User: The target is a sulfurtransferase TusA family protein.

Target sequence: MTSSSPSSSPPTSSSPGDELDIRGEVCPFTFVRTKLALESLPMGSVLRVITDHEPASRNIPRSATEWGQEVVAVAPLSPGIWAIDLRKRVR

Starting antibody Fv: VH: EVQLVESGGSVVQPGRALRLSCAASGITSDDTLLYWVRQAPGKGLEWLGVIIVGTGTTYYADSVKGRFTISRDNSKNTLYLQMNSLRIEDTAVYYCAKLGNTDEGYTTGLDVWGQGTTVTVSS VL: QSVLTQPRSVSGSPGQSVTISCTGTSSDVGFLKLVSWYQQHPGKAPKFMIYDASKRPSGVPDRFSGSKSGNTASLIISGLQAEDEADYYCSSSISSRDYVFGGGTQLTVL

Predicted complex (target, then binder):
């Protein structure tokens, strides 16, 4: 499945420690968990966040942008599940 | 404005069951998290569990898992805490509380509390 | 399992400042960004005083403030008044699956 991100179909990096599965979680903990995970990564890393909480697909990108990080992509993976790819741009 | 009012506290013998109620008014979001917290006499606050209003999903502290059940009656805007197999150490004031809402930010603060209802377990 | 440790008691005189600490384990650094503080007078429900380590809810006097450094969050009460005599609790959570309270601190105003 290709991402519907701004770039047409680039693969999103996925490795241990660069993916955060927060299915079952709700706001505000969806962003809390995302922030903690991204803070632990090296500058320039891409974190993929997996959520089944629809409001998080809007709230995480918004909060990440306000924080100064880059939203690489927001895309459905399957019905009721979203991937949010964030690139660490600030500490 | 959210308001929470607990009721149903009483004096009961060990091994018995008791159901507490929390009347919750002013809840406007399915993402609202409602908590049960207790405080034994002269002791600190202890988290018991949570319910997510929209889904009915619940989580419990290990200390009460299997004995206590949180549920909700949507038609009455009421939360329940069903307490089974009560023990003397369950003697406490029981509170319900709401996780706070913030614009765009995050918080895990409990911004609204009920007045509490007292459960005494004694033989 | 996360644990928040508070001193059992603190005291101060009217007009002074006091600090109440809330210390997590070394693995809890992010956990302390989300510390809340509650004031509880005898026989009353806890009152929400500070959230997100340092923010005040509406109606809380500005002599109550919060900060964090390392794995310790602090509640600072300046201009201490007699009505500040109460128990104080910190709390935090990073997941909907649990919630942690500190053990509580009794503040005495001498």
């Amino acid at each position: 499945m290709t991402s519907s991100s701004p770039s047409s179909s680039p693969p999103t990096s996925s490795s241990p420690g660069d993916e955060l599965d927060i299915r079952g979680e709700v706001c505000p903990f969806t962003f809390v968990r995302t922030k903690l995970a991204l803070e632990s990564l090296p500058m320039g890393s891409v974190l993929r966040v997996i959520t089944d909480h629809e409001p998080a697909s809007r709230n995480i990108p918004r909060s990440a942008t306000e924080w100064g990080q880059e939203v690489v992509a927001v895309a459905p993976l399957s019905p009721g599940i979203w991937a949010i790819d964030l690139r660490k741009r600030v500490r | 404005e959210v308001q929470l009012v607990e009721s149903g506290g009483s004096v009961v013998q060990p091994g018995r069951a008791l159901r507490l109620s929390c009347a919750a008014s002013g809840i406007t979001s399915d993402d609202t998290l409602l908590y049960w917290v207790r405080q034994a006499p002269g002791k600190g606050l202890e988290w018991l569990g949570v319910i997510i209003v929209g889904t009915g999903t619940t989580y419990y502290a290990d200390s009460v898992k299997g004995r206590f059940t949180i549920s909700r009656d949507n038609s009455k805007n009421t939360l329940y805490l069903q307490m089974n197999s009560l023990r003397i150490e369950d003697t406490a004031v029981y509170y319900c509380a709401k996780l706070g809402n913030t614009d765009e930010g995050y918080t895990t603060g409990l911004d609204v509390w009920g007045q509490g209802t007292t459960v005494t377990v004694s033989s | 399992q996360s644990v928040l440790t508070q001193p059992r008691s603190v005291s101060g005189s009217p007009g002074q400042s006091v600090t109440i600490s809330c210390t997590g384990t070394s693995s809890d650094v992010g956990f302390l960004k989300l510390v809340s503080w509650y004031q509880q007078h005898p026989g009353k429900a806890p009152k929400f005083m500070i959230y997100d380590a340092s923010k005040r809810p509406s109606g809380v006097p500005d002599r109550f403030s919060g900060s964090k450094s390392g794995n310790t969050a602090s509640l600072i009460i300046s201009g201490l008044q007699a009505e500040d005599e109460a128990d104080y609790y910190c709390s935090s959570s990073i997941s909907s699956r649990d919630y942690v309270f500190g053990g509580g601190t009794q503040l005495t105003v001498l």

All structures and substitution effects here are inferred from computed models, not measured.

Numbering sequentially along each chain, what does heavy Thr55Ser/light Ser96Val do?

Model: Heavy Thr55 has no steady contact. Light Ser96, in CDR-L3, packs against target Phe29 and hydrogen-bonds to target Glu25 through backbone and side chain. The pair is computed to be favorable and becomes the working design. Val96 keeps the backbone bond and packs against both residues, while light Arg97 gains a salt bridge to Glu25. Heavy Tyr106 loses target Val32 and Lys35. Ser55 touches nothing consistently, so valine's packing is the likelier cause.

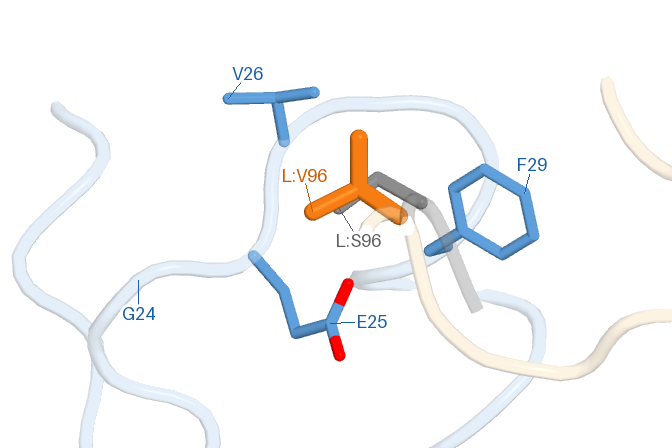
Light Ser96Val near target Glu25 and Phe29, with the old side chain gray, the new orange and the target blue. Each close-up shows one of several predicted models, with close polar atoms joined by dashes; the description keeps to bonds found in a majority of the models.

User: What about heavy Tyr106Phe/light Ser93Phe?

Model: Heavy Tyr106 rests on target Phe31, and light Ser93 on target Phe29. This variant is predicted to bind far worse, with no reliable placement on the target. A ring may not fit where the small serine sits.

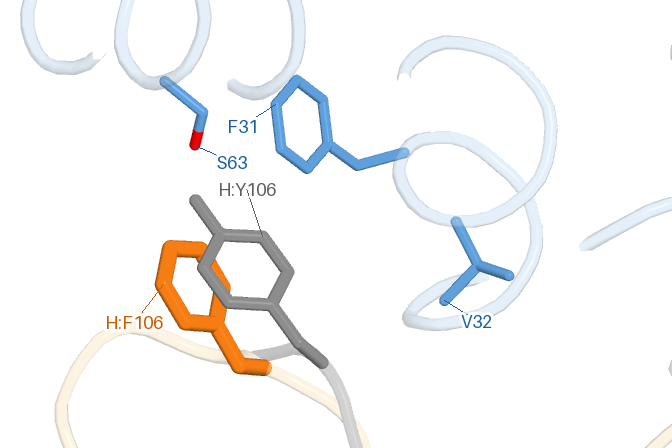
Heavy Tyr106Phe, overlaid on the earlier pose, with target Phe31, Val32 and Ser63.

User: And heavy Leu99Lys/Thr107Ser?

Model: In CDR-H3, Leu99 packs against target Pro28 and Phe29, while Thr107 grazes Pro28. The change is expected to reduce affinity sharply. The model cannot settle on a complex, plausibly because lysine brings charge into a nonpolar contact.

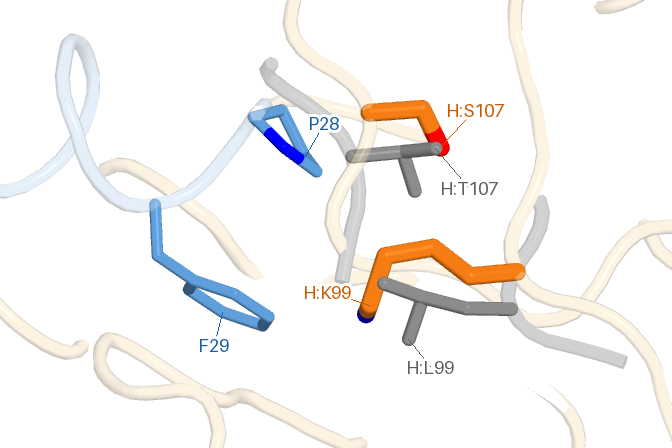
Heavy Leu99Lys/Thr107Ser with target Pro28 and Phe29.

User: How does heavy Gly105Thr/light Ser93Val fare?

Model: Heavy Gly105 brushes target Pro28, and light Ser93 meets target Phe29. The step is computed to be unfavorable. Thr105 has no steady contact, Val93 still meets Phe29, and light Val96 adds target Val26. These contacts do not explain the decline.

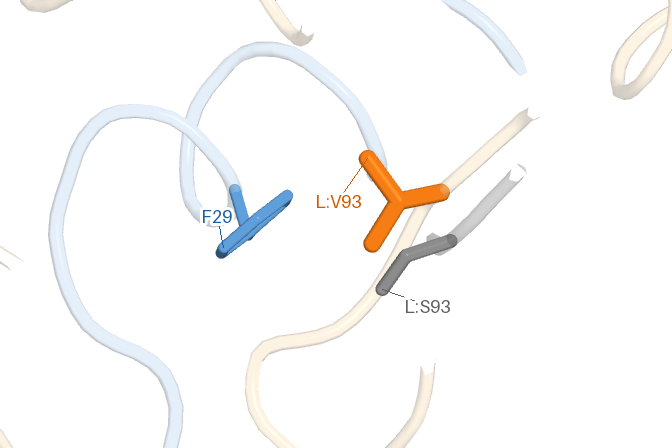
Light Ser93Val beside target Phe29.

User: What happens with light Ser95Trp/Val96His?

Model: Ser95 hydrogen-bonds to target Glu25; Val96 bonds to it through the backbone and packs against it and target Phe29. Replacing both is predicted to be very harmful. No dependable binding mode emerges, perhaps because two rings crowd this loop.

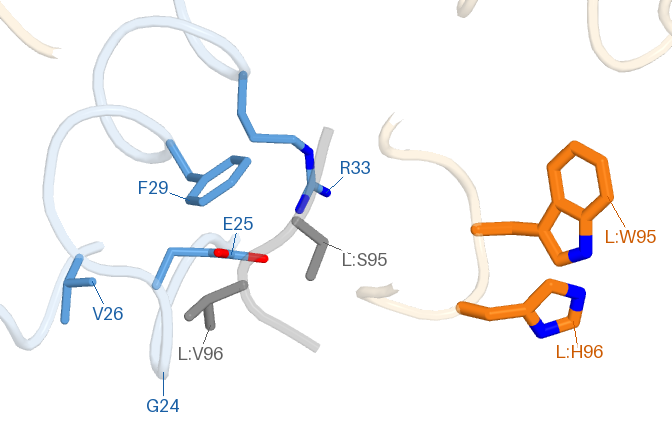
Light Ser95Trp/Val96His, overlaid on the earlier pose, with target Glu25, Phe29 and Arg33.

User: And light Pro57Ala/Val96Ser?

Model: Pro57, in CDR-L2, makes no lasting contact, whereas Val96 lies against target Glu25 and Phe29. The variant is predicted to bind worse. Ala57 stays out of contact, and Ser96 trades packing on Glu25 for a side-chain hydrogen bond. As in the first step, nonpolar packing appears more valuable here.

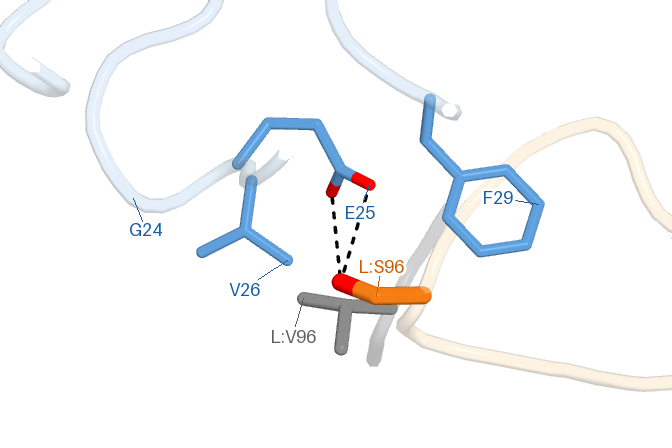
Light Val96Ser with target Glu25, Val26 and Phe29.

User: What does heavy Tyr106Pro/light Leu34Phe do?

Model: Heavy Tyr106 touches target Phe31, and light Leu34, in CDR-L1, touches target Val32. Together the substitutions are expected to enhance affinity, and both enter the working design. Pro106 packs against target Pro28, while Phe34 spans Val32 and Leu36 on the target helix. The ring may cover more nonpolar surface and proline may stiffen CDR-H3, but their contributions cannot be separated.

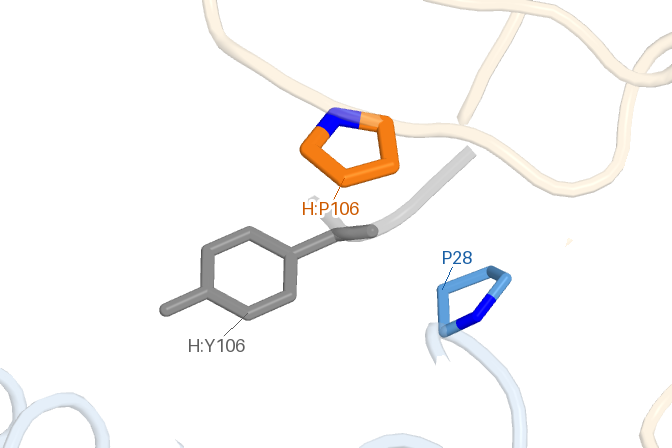
Heavy Tyr106Pro beside target Pro28, with the old binder overlaid on the new pose.

User: What about heavy Tyr35Asn/light Ser95Gly?

Model: Heavy Tyr35 only skims target Phe29, and light Ser95 hydrogen-bonds to target Glu25. The result is computed to be strongly unfavorable. Asn35 has no steady contact, Gly95 merely brushes Glu25 and Phe29, and light Arg97 loses its salt bridge. Weakening the polar hold on Glu25 probably contributes.

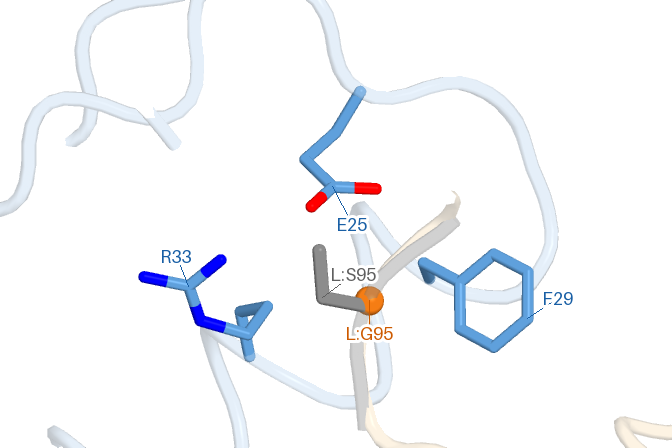
Light Ser95Gly with target Glu25, Phe29 and Arg33.

User: And heavy Tyr35Gln/light Phe34His?

Model: Heavy Tyr35 grazes target Phe29, while light Phe34 covers target Val32 and Leu36. This pair is predicted to bind much worse. Gln35 makes no lasting contact, and His34 keeps only Val32. A more polar ring may suit that patch poorly, though losing the tyrosine could also matter.

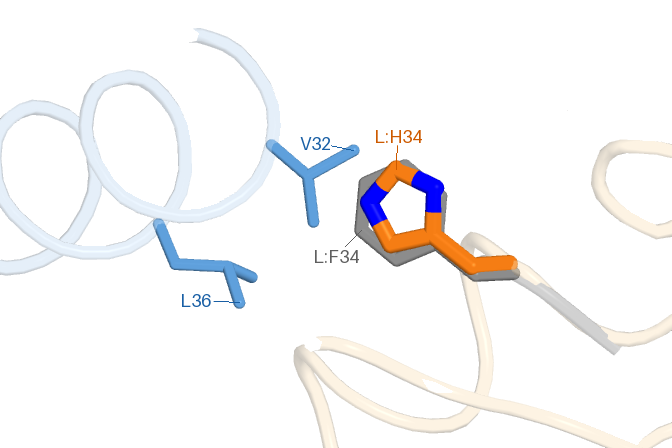
Light Phe34His with target Val32 and Leu36.

User: How does heavy Thr102Tyr/light Arg97Lys compare?

Model: Heavy Thr102 has no steady contact; light Arg97 forms a salt bridge with target Glu25. The step is predicted to be harmless but no improvement, so the working design stays. Tyr102 packs against target Cys27, Pro28, Phe31 and Asn59, and hydrogen-bonds to Ser63 and the Asn59 backbone. Lys97 loses the bridge, and light Val96 shifts its packing from Glu25 to target Val26. Gains and losses may cancel.

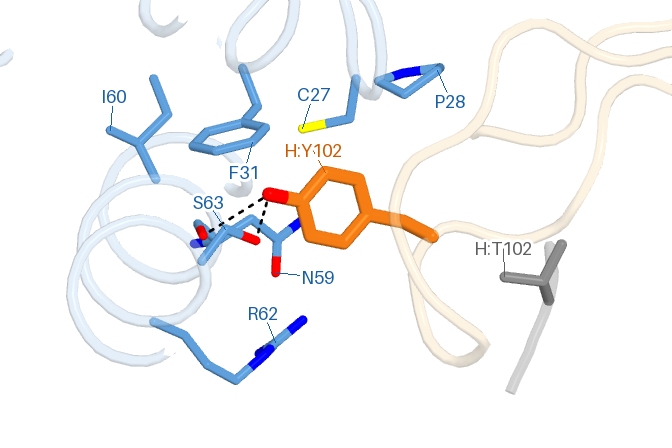
Heavy Thr102Tyr with target Pro28, Phe31, Asn59 and Ser63, the old binder overlaid on the new pose.

User: What about heavy Tyr35Leu/light Ser93Trp?

Model: Heavy Tyr35 lightly touches target Phe29, and light Ser93 packs against it. A large reduction in affinity is expected. The complex becomes uncertain, as it does with phenylalanine at light 93, suggesting little room there, although both rings come with another substitution.

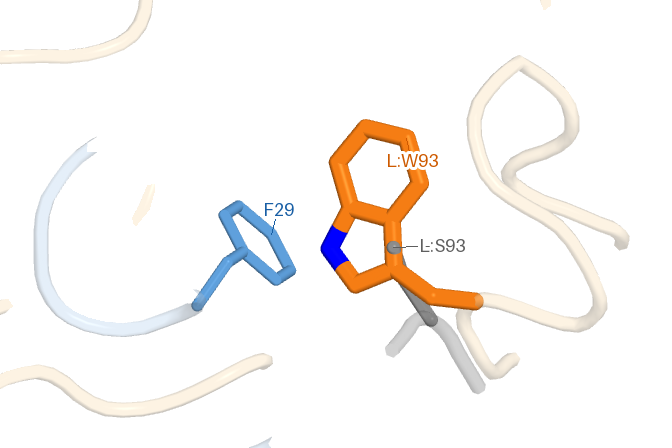
Light Ser93Trp, overlaid on the earlier pose, beside target Phe29.

User: And heavy Thr108Ile/light Val96Ser?

Model: Both original residues pack against target Phe29, and light Val96 also against target Glu25. The combination is predicted to be harmful. Ile108 retains Phe29 and Ser96 regains its side-chain bond to Glu25, but light Arg97 loses its bridge. Serine again looks less suitable than valine, leaving isoleucine's own effect unclear.

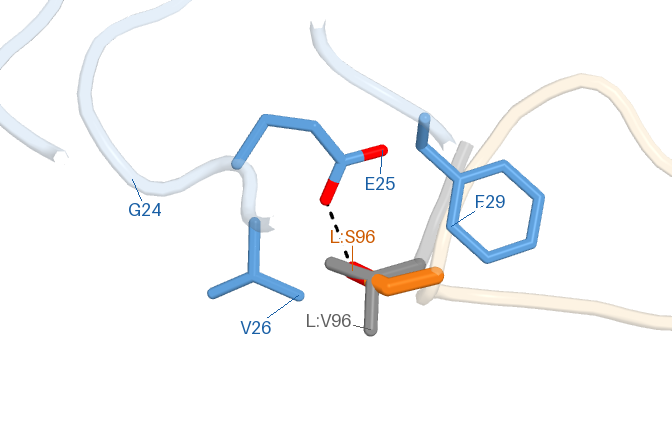
Light Val96Ser with target Gly24, Glu25, Val26 and Phe29.

User: What does light Phe34Arg/Ser95Ile do?

Model: Phe34 lies on target Val32 and Leu36, and Ser95 bonds to target Glu25. This step is computed to be highly unfavorable, leaving no trustworthy pose. Arginine brings charge to a nonpolar patch and isoleucine lacks serine's hydroxyl; either could be responsible.

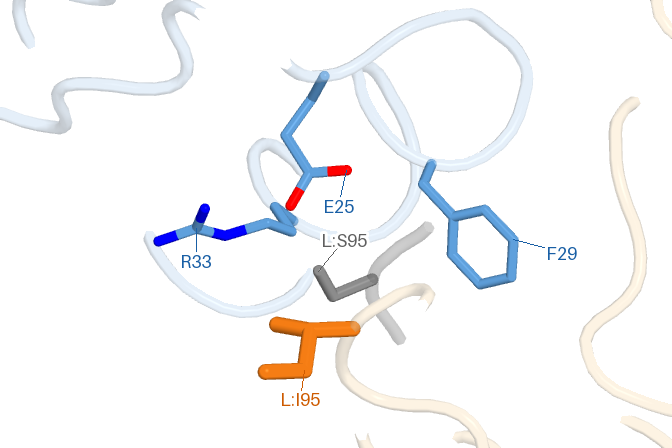
Light Ser95Ile with target Glu25, Phe29 and Arg33.

User: How about heavy Tyr35Trp/Pro106Ile?

Model: Tyr35 brushes target Phe29, and Pro106 rests on target Pro28. The variant is predicted to bind far worse. Neither replacement holds a steady contact. Heavy Asp31 gains target Pro55, and light Val96 exchanges packing on target Glu25 for Val26. Losing proline's packing may matter, as may tryptophan's bulk.

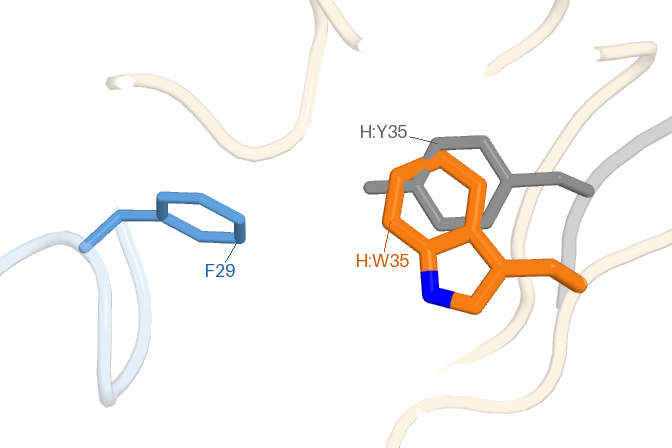
Heavy Tyr35Trp near target Phe29.

User: And light Val96Ser/Arg97Tyr?

Model: Both residues engage target Glu25, Val96 by packing and a backbone bond, Arg97 by a salt bridge. Val96 also meets target Phe29. The pair is expected to reduce affinity greatly. No convincing complex forms, possibly because valine's packing and arginine's charge disappear together.

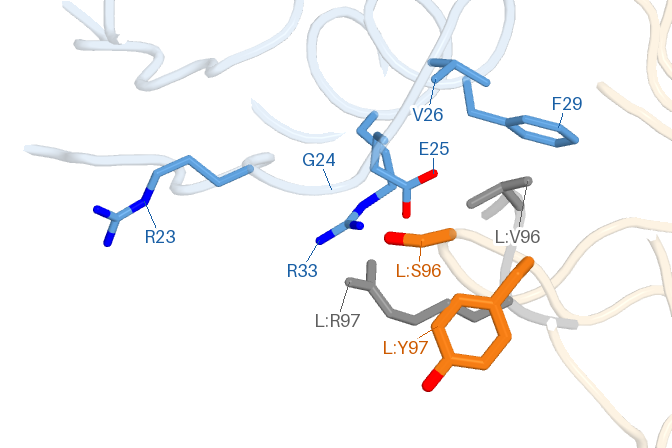
Light Val96Ser/Arg97Tyr, overlaid on the earlier pose, with target Arg23, Glu25 and Phe29.

User: What happens with heavy Asp31Glu/light Lys33Glu?

Model: Heavy Asp31 now only grazes target His53, and light Lys33 forms a salt bridge with target Glu39. The pair is predicted to be helpful and becomes the working design. Heavy Glu31 packs against target Pro55, light Glu33 bridges to target Lys35 despite lying near the like-charged Glu39, and light Val96 adds target Val26. Longer reach at heavy 31, the new charge pairing or both may explain the gain.

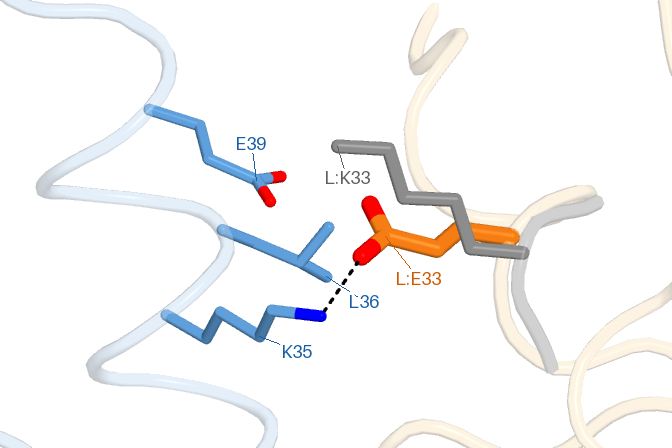
Light Lys33Glu with target Lys35, Leu36 and Glu39.

User: Which design is best overall, and what does this target want?

Model: The best carries heavy Asp31Glu/Thr55Ser/Tyr106Pro and light Lys33Glu/Leu34Phe/Ser96Val. It is predicted to bind far better than the start, with a confidently modelled interface.

Final sequence: VH: EVQLVESGGSVVQPGRALRLSCAASGITSDETLLYWVRQAPGKGLEWLGVIIVGSGTTYYADSVKGRFTISRDNSKNTLYLQMNSLRIEDTAVYYCAKLGNTDEGPTTGLDVWGQGTTVTVSS VL: QSVLTQPRSVSGSPGQSVTISCTGTSSDVGFLEFVSWYQQHPGKAPKFMIYDASKRPSGVPDRFSGSKSGNTASLIISGLQAEDEADYYCSSSISVRDYVFGGGTQLTVL

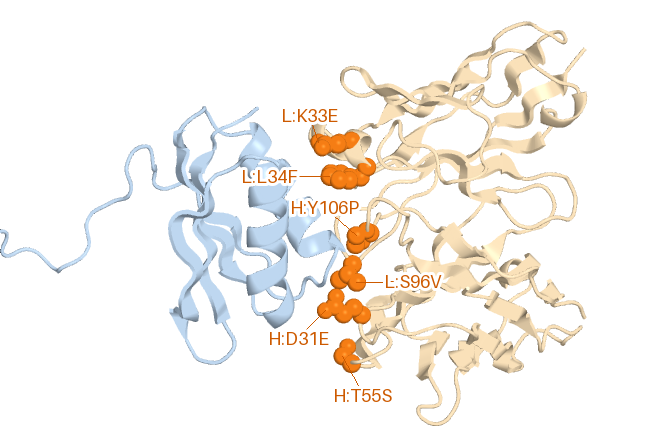
The whole final complex, target pale blue and binder pale orange, with side chains that differ from the start as orange spheres.

The predictions favor nonpolar cover for target Val26, Pro28 and Phe29, supplied by heavy Leu33, Ile52, Leu99, Pro106 and Thr108, with a small serine at light 93 and valine at light 96. Target Val32 and Leu36 suit hydrophobic partners, here light Phe34 and Ile94. Target Glu25 is held by the light chain's Ser95 hydroxyl, Val96 backbone and Arg97 charge. At the edges, glutamates at heavy 31 and light 33 reach target Pro55 and Lys35.

Since substitutions come in pairs, individual preferences remain inferences. The predictions argue against bulky residues at light 93, replacing light Ser95, returning light 96 to serine, and polar or charged residues at light 34 or lysine at heavy 99. They also favor keeping heavy Tyr35, since every variant that replaces it fares far worse despite its slight contact with the target.